# Mutating an antibody Fv against a fungal thioredoxin

The starting design is an antibody Fv against thioredoxin from Eurotiomycetidae. Read every effect on binding as a prediction from modeled structures, not a measurement.

Target: MVVQEIKNRGDYDKALAGEKLVLIDCFATWCGPCKAIAPKVDEFSETFAAEVDVYKVDVDECSELAAELGVRAMPTFIFFKNGQKLESVAGASPEPILAAINKFK

Starting design: VH: QVQLVQSGAEVKKPGSSVKVSCKASGGTLSDYVVSWVRQAPGQGLEWMGGIFASSGTANYAQKFQGRVTITADESTSTAYMELSSLRSEDTAVYYCARDIYSSEQPQGFDVWGQGTMVTVSS VL: QSVLTQPPSVSGAPGQRVTISCTGGNSNIGNRGKVHWYQQLPGAAPKLLIYGNFILMSGVPDRFSGSQSGTSASLAITGLQADDEADYYCQSLDKSTNLVFFGGGTQLTVL

Folding the sequences together gives this model.
């Protein structure tokens, strides 16, 4: 499964419309830690494909959405289910992300 | 890890010109805006202008229009700022800075050179 | 004069909260403009602290924060420390001219 990019409000609304757990990877193209964790996020997307839909948001391309999501550090990973925010994980550590996936899947 | 290394300090007479260089290492200037920012002793930061190296398109602050020329050489990863008709008020530290975002429109500057002191005195 | 206005100085005691304002107009801060914040320690080049109103650069402690409302932006520092004593600058792009502007700078003193 390829991590899909949310490019506008419509994409965001569609991403949150389903019943599965949603993980949103908030990143910037200039963020070294974001680039470093991206392969692991790709791995999670494949490993948990039946349980989690994984998306990414470029905070420069979608700055209003990033502000609404409360992004304050890079990267930030935000979990949703049934349209409701569950948890936000900041930083490029795979262990907290995996823990959140297992907690909410 | 891009670094910007600037040419050394200069002492100039009023009416002359100065040309400061800014060389990138560990990265590129292509596809980024490189800006020049000066700071007179005890004063704040003042943006002078910037260049998008790939296109050679330069934009200048109104205060410096006609006196400043900013250029870039992609083959050497070096940007230049030349300020003409120097006055004592031009005594300052001159910084180069690379924009964080790869586009023609500057955003914010995450990499700064060490600064070049230019002293204008008669 | 500066398009972006900052107070020339602010002060606080260790452990306290301080804020530094940056006021501009609709063409730079307003209409969802992005404001960046820099810290300049004595004798050093400026360091980018906050990108795009509220995003902390890597290695910046979370007691620093940024916000934006209308034509103003603010930098807040909680748990003030002696090492925070520095000059602070806001910066924005003026969308009507495509020119970059820095605020006049704010000298933070830790008492």
């Amino acid at each position: 499964m390829v991590v899909q990019e949310i490019k506008n409000r419509g994409d965001y609304d569609k991403a949150l419309a389903g019943e599965k757990l949603v993980l949103i990877d908030c990143f910037a193209t200039w963020c070294g830690p974001c680039k470093a964790i991206a392969p692991k996020v790709d791995e999670f997307s494949e490993t948990f494909a039946a349980e989690v839909d994984v998306y990414k948001v470029d905070v420069d391309e979608c700055s209003e959405l990033a502000a609404e999501l409360g992004v304050r550090a890079m990267p930030t990973f935000i979990f949703f289910k049934n349209g409701q925010k569950l948890e936000s994980v900041a930083g490029a550590s795979p262990e907290p992300i995996l823990a959140a996936i297992n907690k909410f899947k | 890890q891009v670094q910007l290394v600037q040419s050394g300090a200069e002492v100039k007479k009023p009416g002359s010109s100065v040309k400061v260089s800014c060389k990138a290492s560990g990265g590129t200037l292509s596809d980024y805006v490189v800006s020049w920012v000066r700071q007179a002793p005890g004063q704040g930061l003042e943006w002078m202008g910037g260049i998008f190296a790939s296109s050679g398109t330069a934009n200048y602050a109104q205060k410096f229009q006609g006196r400043v020329t900013i250029t870039a050489d992609e083959s050497t990863s070096t940007a230049y700022m030349e300020l003409s008709s120097l006055r004592s008020e031009d005594t300052a530290v001159y910084y180069c800075a690379r924009d964080i975002y790869s586009s023609e429109q500057p955003q914010g500057f995450d990499v700064w050179g060490q600064g070049t002191m230019v002293t204008v005195s008669s | 004069q500066s398009v972006l206005t900052q107070p020339p100085s602010v002060s606080g005691a260790p452990g306290q909260r301080v804020t530094i304002s940056c006021t501009g107009g609709n063409s730079n801060i307003g209409n969802r403009g992005k404001v960046h914040w820099y810290q300049q320690l004595p004798g050093a080049a400026p360091k980018l602290l906050i990108y795009g109103n509220f995003i902390l650069m890597s290695g910046v402690p979370d007691r620093f924060s940024g916000s934006q409302s209308g034509t103003s932006a603010s930098l807040a520092i909680t748990g003030l420390q002696a090492d925070d004593e520095a000059d602070y600058y806001c910066q924005s792009l003026d969308k009507s001219t495509n020119l970059v502007f820095f605020g006049g700078g704010t000298q933070l003193t830790v008492l």

H: and L: mark the antibody's heavy and light chains, and residues without a prefix are the target's. Numbering is sequential along each chain.

Target Trp30 sits in a loop, touched by H:Ile100, L:Tyr51 and L:Met57. Asp60, in another loop, packs against H:Tyr101 and L:Tyr51, accepts a hydrogen bond from the latter and forms a salt bridge with L:Lys34. On the adjoining helix, Glu64 pairs with L:Arg32 and Ala67 meets L:Phe54. Further along CDR-L2, L:Ile55 rests on Val59 and Met74, and L:Leu56 hydrogen-bonds to Arg72, backbone to backbone.

Each mutant is built on the incumbent, the best design so far, and compared with it.

## Phe for H:Tyr101, Asn for L:Lys34, Gly for L:Tyr51, Leu for L:Ile55

Phenylalanine in place of H:Tyr101, asparagine in place of L:Lys34 and glycine in place of L:Tyr51 all alter partners of Asp60. Leucine in place of L:Ile55 reshapes the contact with Val59 and Met74.

Predicted affinity falls sharply, and the Fv has no reliable placement. Stripping both charge and hydroxyls from around Asp60 is a likely cause.

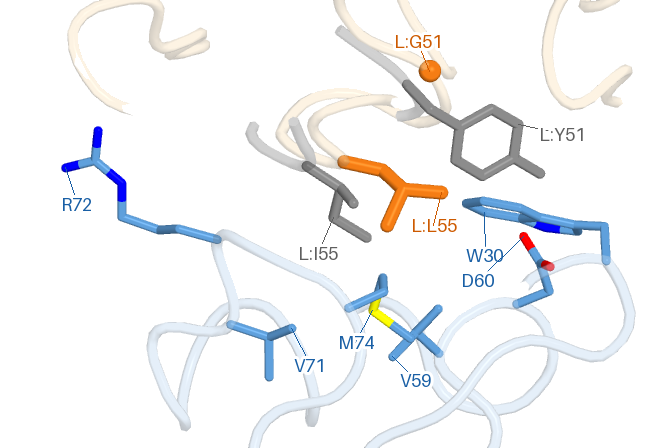
Leucine at L:55 and glycine at L:51, overlaid on the earlier pose near Trp30, Val59, Asp60 and Met74, with old side chains gray, new ones orange and target residues blue. Each close-up shows one of several predicted models, with close polar atoms joined by dashes; only those that persist from model to model count as bonds in the text.

## Tyr for H:Ala53, Phe for H:Tyr101, Leu for L:Arg32, Pro for L:Phe54

This mutant has tyrosine in place of H:Ala53, which makes no steady contact, and phenylalanine in place of H:Tyr101, beside Asp60. Leucine in place of L:Arg32 and proline in place of L:Phe54 change the partners of Glu64 and Ala67.

The set is predicted to diminish binding greatly, leaving the docking uncertain. Leucine cannot form a salt bridge and proline may distort CDR-L2, probably weakening the hold on the helix.

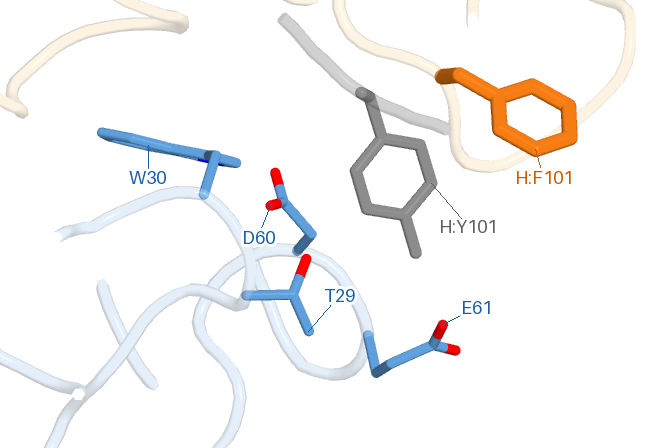
Phenylalanine at H:101, overlaid on the earlier pose near Trp30, Asp60 and Glu61.

## His for L:Arg32, Phe for L:Tyr51, Leu for L:Phe54, Gln for L:Leu56

Here we have histidine in place of L:Arg32 (paired with Glu64), phenylalanine in place of L:Tyr51 (on Trp30 and Asp60), leucine in place of L:Phe54 (on Ala67) and glutamine in place of L:Leu56 (bonded to Arg72).

Predicted affinity drops steeply, with no dependable pose. Conservative-looking swaps can remove the useful chemistry: phenylalanine lacks the hydroxyl for Asp60, and histidine is shorter than arginine and mostly neutral.

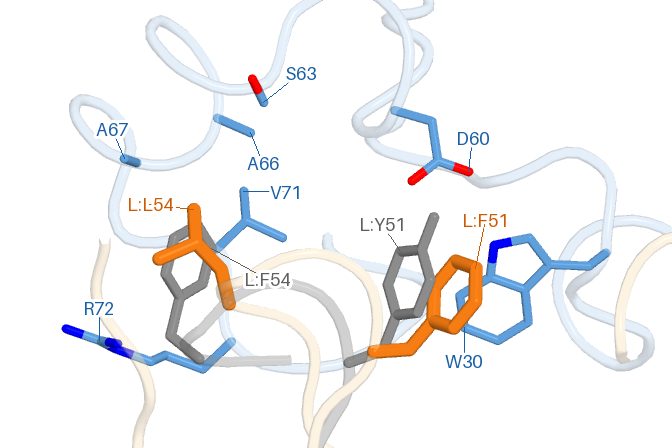
Leucine at L:54 and phenylalanine at L:51, with Trp30, Asp60 and Ala67.

## Leu for L:Lys34, Val for L:Tyr51

Leucine in place of L:Lys34 changes Asp60's salt-bridge partner. Valine in place of L:Tyr51 changes the framework residue spanning Asp60 and Trp30.

These two are enough for a large fall in predicted affinity and an unresolved pose. Hydrocarbon side chains offer a carboxylate no compensation for lost water, which likely makes Asp60 costly to cover.

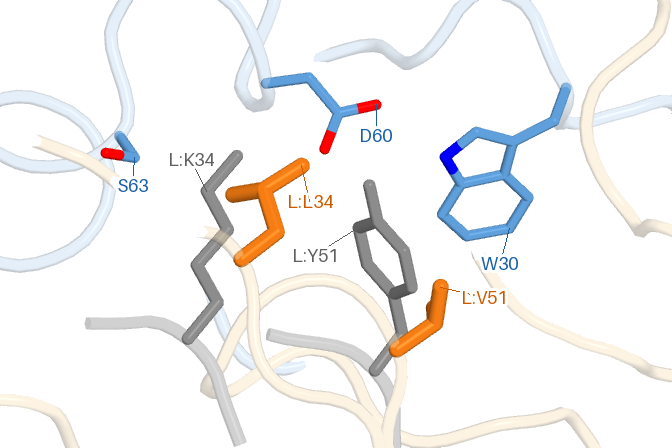
Valine at L:51 and leucine at L:34, with Trp30, Asp60 and Ser63.

## Leu for H:Ile100, Phe for H:Tyr101, Phe for L:Arg32, Asn for L:Tyr51

Around Trp30 and Asp60 go leucine in place of H:Ile100, phenylalanine in place of H:Tyr101 and asparagine in place of L:Tyr51. Phenylalanine in place of L:Arg32 alters the partner of Glu64.

The mutant is predicted to diminish binding severely and finds no convincing orientation. Asparagine can donate hydrogen bonds, but probably lacks tyrosine's reach and packing surface. The charge facing Glu64 is also gone.

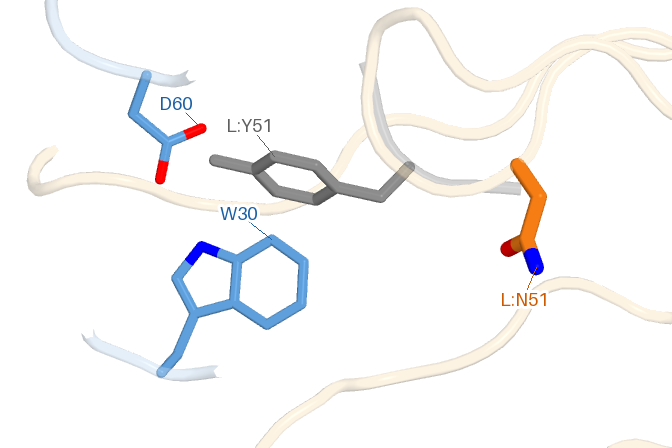
Asparagine at L:51, with Trp30 and Asp60.

## Thr for H:Ile100, Ile for L:Leu56

Threonine in place of H:Ile100 changes a contact with Trp30, and isoleucine in place of L:Leu56 changes the residue bonded to Arg72.

Predicted affinity falls, though less than in the preceding mutants, and the pose is uncertain. Threonine offers the indole less nonpolar surface, while β-branched isoleucine might strain the backbone pairing. Either could be responsible.

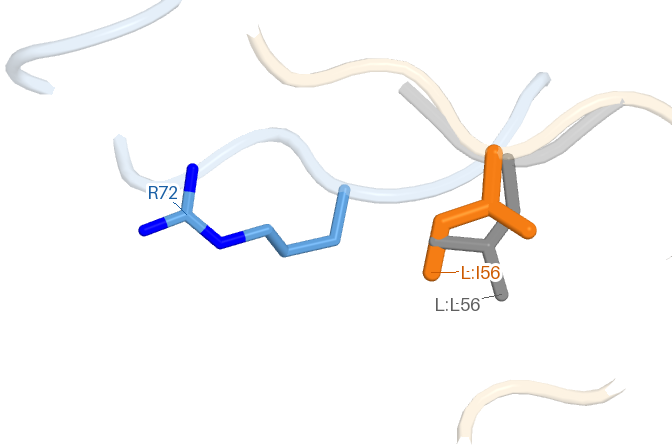
Isoleucine at L:56, with Arg72.

## Tyr for H:Ile100, Glu for L:Ile55, Gln for L:Leu56, Gly for L:Met57

Tyrosine in place of H:Ile100 and glycine in place of L:Met57 both affect Trp30's neighbors. They come with glutamate in place of L:Ile55, on Val59 and Met74, and glutamine in place of L:Leu56, by Arg72.

A large loss of affinity is predicted, and no trustworthy complex emerges. Glutamate would bring charge onto a hydrophobic patch, and glycine leaves no side chain to cover Trp30.

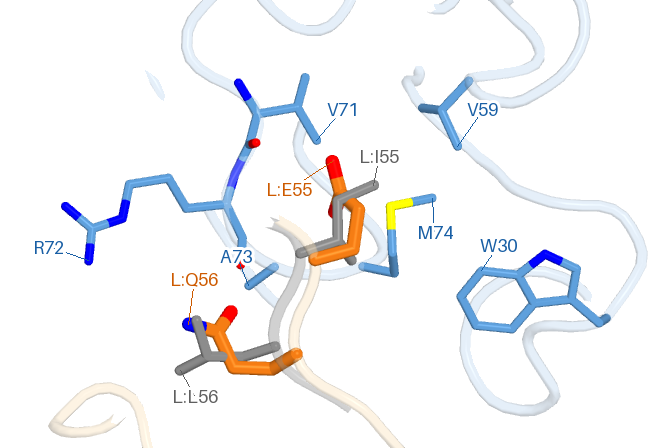
Glutamate at L:55 and glutamine at L:56, overlaid on the earlier pose near Val59, Arg72 and Met74.

## Arg for H:Tyr101, Val for L:Leu93

This mutant puts arginine in place of H:Tyr101, which packs on Asp60, and valine in place of L:Leu93, a CDR-L3 residue with no steady contact.

The pair is predicted to boost binding, and the mutant becomes the incumbent. H:Arg101 still packs on Asp60 and adds a salt bridge to Glu61, while L:Val93 stays off the target. A long cation suits this acidic loop, so arginine is the likelier contributor, though it is not tested alone.

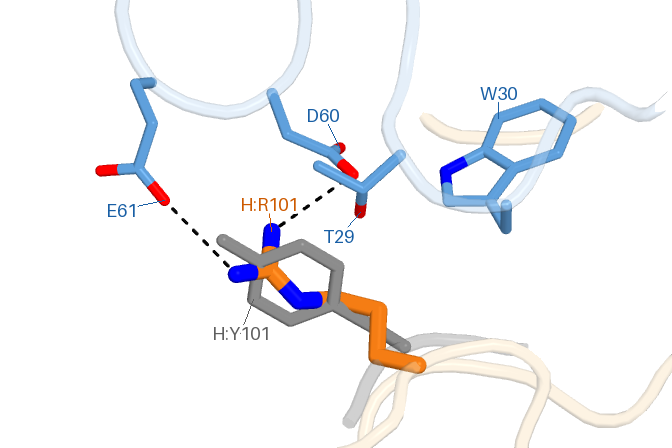
Arginine at H:101, with Trp30, Asp60 and Glu61.

## Phe for H:Ile100, Asn for L:Arg32, Asn for L:Lys34, Tyr for L:Phe54

Phenylalanine in place of H:Ile100 changes a Trp30 contact. Asparagine goes in place of both L:Arg32, paired with Glu64, and L:Lys34, which now holds Asp60 by side chain and backbone. Tyrosine goes in place of L:Phe54, currently on Ala66, Ala67 and Val71.

Predicted affinity falls far below the incumbent's, without a settled pose. Removing positive charge opposite an acidic surface is a plausible cause, and the larger side chains may also crowd their sites.

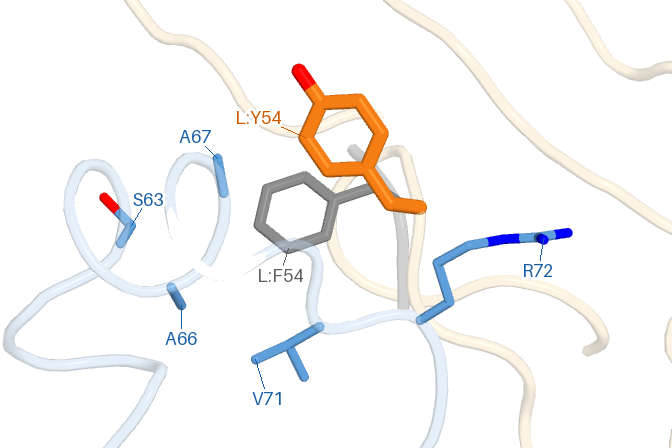
Tyrosine at L:54, with Ala66, Ala67 and Val71.

## Leu for H:Phe52, Gln for H:Arg101, Leu for L:Arg32, Leu for L:Met57

Glutamine in place of H:Arg101 and leucine in place of L:Arg32 change the partners of Glu61 and Glu64. Leucine also goes in place of L:Met57, on Trp30, and H:Phe52, which has no steady contact.

Together they are predicted to diminish binding greatly, although the Fv still docks. H:Gln101 shifts to Trp30, L:Leu32 touches Glu64 without charge pairing, L:Leu57 only grazes Trp30, and H:Leu52 remains clear of the target. Packing alone apparently cannot replace the salt bridges, though the looser Trp30 contact may contribute.

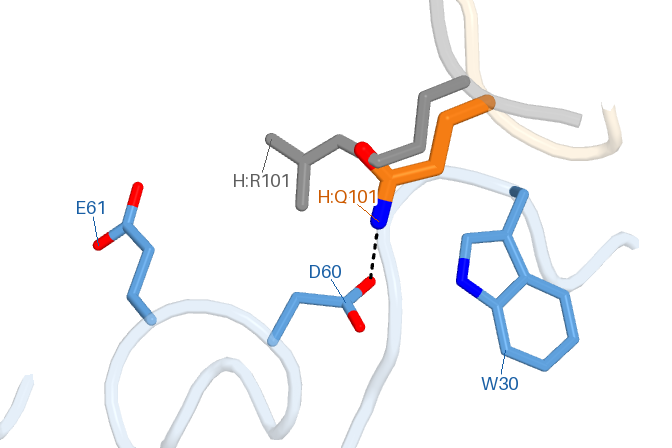
Glutamine at H:101, with Trp30, Asp60 and Glu61.

## Lys for H:Arg101, Glu for L:Lys34, Arg for L:Ile55, Arg for L:Leu56

Facing Asp60 and Glu61, we have lysine in place of H:Arg101 and glutamate in place of L:Lys34. Arginine goes in place of both L:Ile55, on Val59 and Met74, and L:Leu56, by Arg72.

Predicted affinity plunges, and the placement becomes unreliable. Glutamate probably repels Asp60, while the new arginines would face a nonpolar patch and another arginine.

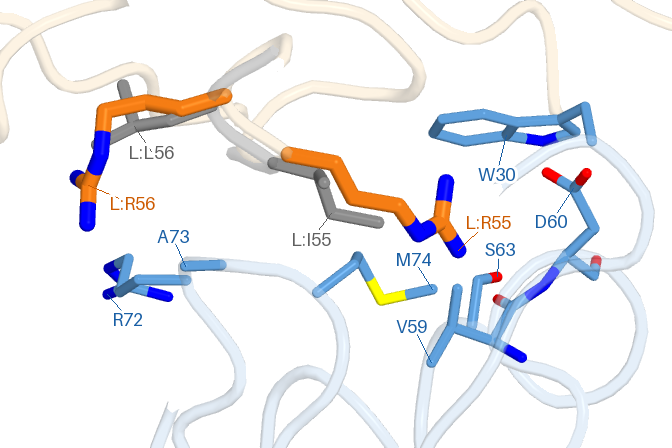
Arginines at L:55 and L:56, overlaid on the earlier pose near Val59, Arg72 and Met74.

## Asp for L:Ile55, Pro for L:Leu56

Aspartate in place of L:Ile55 and proline in place of L:Leu56 confine the changes to the stretch touching Val59, Met74 and Arg72.

This is predicted to diminish binding drastically, with no well-defined pose. Aspartate is a poor match for hydrophobic side chains, and proline, rigid and lacking an amide hydrogen, likely disrupts the backbone pairing.

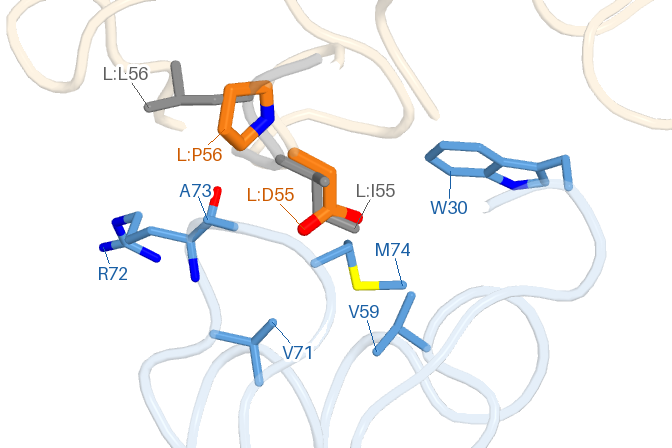
Aspartate at L:55 and proline at L:56, overlaid on the earlier pose near Val59, Arg72 and Met74.

## Thr for H:Ala58, Asp for H:Glu104, Ser for H:Gln107, Ala for H:Gly108

CDR-H2 receives threonine in place of H:Ala58. CDR-H3 receives aspartate in place of H:Glu104, serine in place of H:Gln107 and alanine in place of H:Gly108. None of the old residues steadily touches the target.

Predicted affinity rises, making this the new incumbent. The new residues also stay off the target, and L:Lys34 loses its salt bridge to Asp60, so direct contacts at the mutated sites do not explain the gain. Perhaps CDR-H3 is better preorganized.

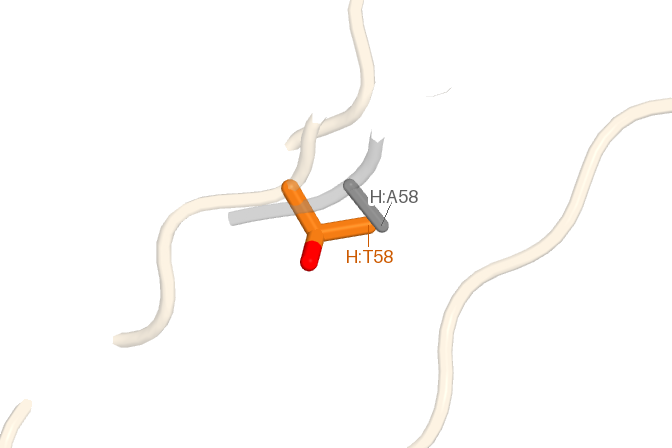
Threonine at H:58, with no target residue close enough to draw.

## Gln for H:Ser102, Glu for H:Gln105

Glutamine in place of H:Ser102 and glutamate in place of H:Gln105 alter CDR-H3 positions without steady target contacts.

Predicted affinity is essentially unchanged, so the incumbent stays. Neither new side chain engages the target, which may be why they are tolerated.

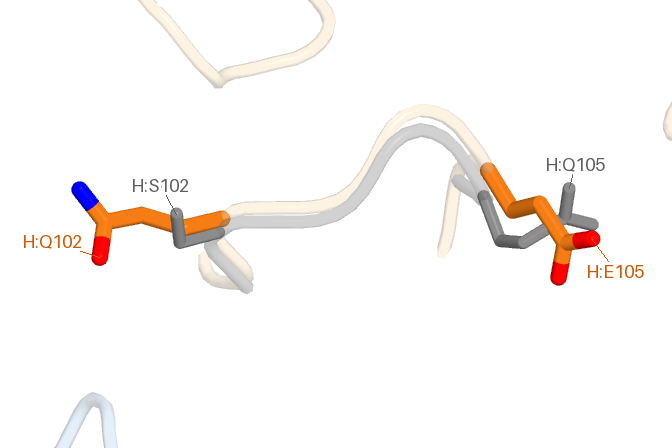
Glutamine at H:102 and glutamate at H:105, with no target residue near enough to show.

## Met for L:Tyr51, His for L:Phe54, Phe for L:Leu56, Ile for L:Ser58

This mutant carries methionine in place of L:Tyr51 (on Trp30 and Asp60), histidine in place of L:Phe54 (on Ala67), phenylalanine in place of L:Leu56 (by Arg72) and isoleucine in place of L:Ser58 (brushing Pro33).

Predicted affinity falls heavily, and the docking is unresolved. Methionine cannot supply the hydrogen bond to Asp60, and histidine probably suits the nonpolar contact at Ala67 less well.

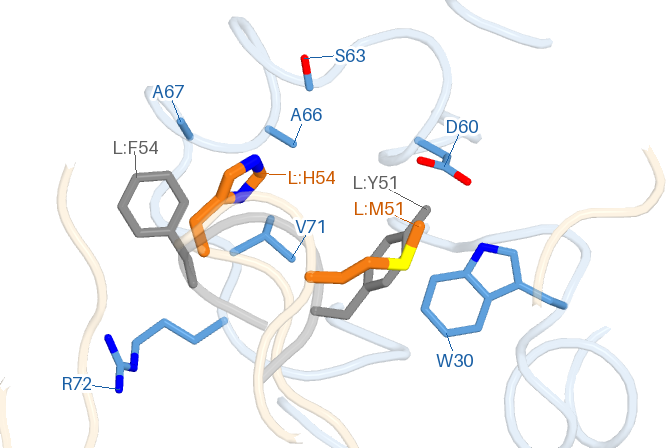
Histidine at L:54 and methionine at L:51, with Trp30, Asp60 and Ala67.

## What this target wants from a binder

The best design adds H:Thr58, H:Arg101, H:Asp104, H:Ser107, H:Ala108 and L:Val93 to the start. Its predicted binding is far better, with moderate confidence in the modeled interface.

Final design: VH: QVQLVQSGAEVKKPGSSVKVSCKASGGTLSDYVVSWVRQAPGQGLEWMGGIFASSGTTNYAQKFQGRVTITADESTSTAYMELSSLRSEDTAVYYCARDIRSSDQPSAFDVWGQGTMVTVSS VL: QSVLTQPPSVSGAPGQRVTISCTGGNSNIGNRGKVHWYQQLPGAAPKLLIYGNFILMSGVPDRFSGSQSGTSASLAITGLQADDEADYYCQSVDKSTNLVFFGGGTQLTVL

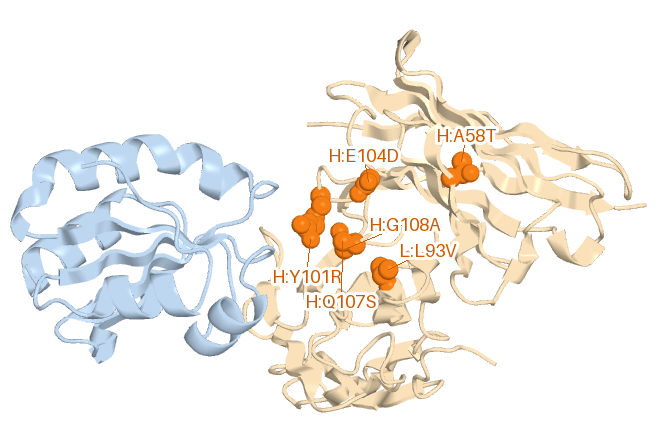
The whole final complex, target pale blue and binder pale orange, with side chains that differ from the start as orange spheres.

The predictions favor long, positive side chains opposite the acidic residues. H:Arg101 ends up forming salt bridges with Asp60 and Glu61, and L:Arg32 with Glu64. L:Lys34 now hydrogen-bonds to Ser63, so its original salt bridge appears dispensable, although every mutant replacing the lysine fares much worse.

They also favor tyrosine at L:51, combining a ring for Trp30 with a hydroxyl for Asp60. Nonpolar residues suit the remaining side-chain contacts: H:Ile100 and L:Met57 on Trp30, L:Ile55 on Val59 and Met74, and L:Phe54 on Ala67. L:Leu56 needs its backbone available to Arg72.

The models argue against neutralizing or reversing the positive charges, replacing L:Tyr51, putting charge at L:55, or introducing proline into CDR-L2. Since mutations always come in groups, these preferences are inferences. The predicted gains come from mutants that leave the light chain's contact residues in place.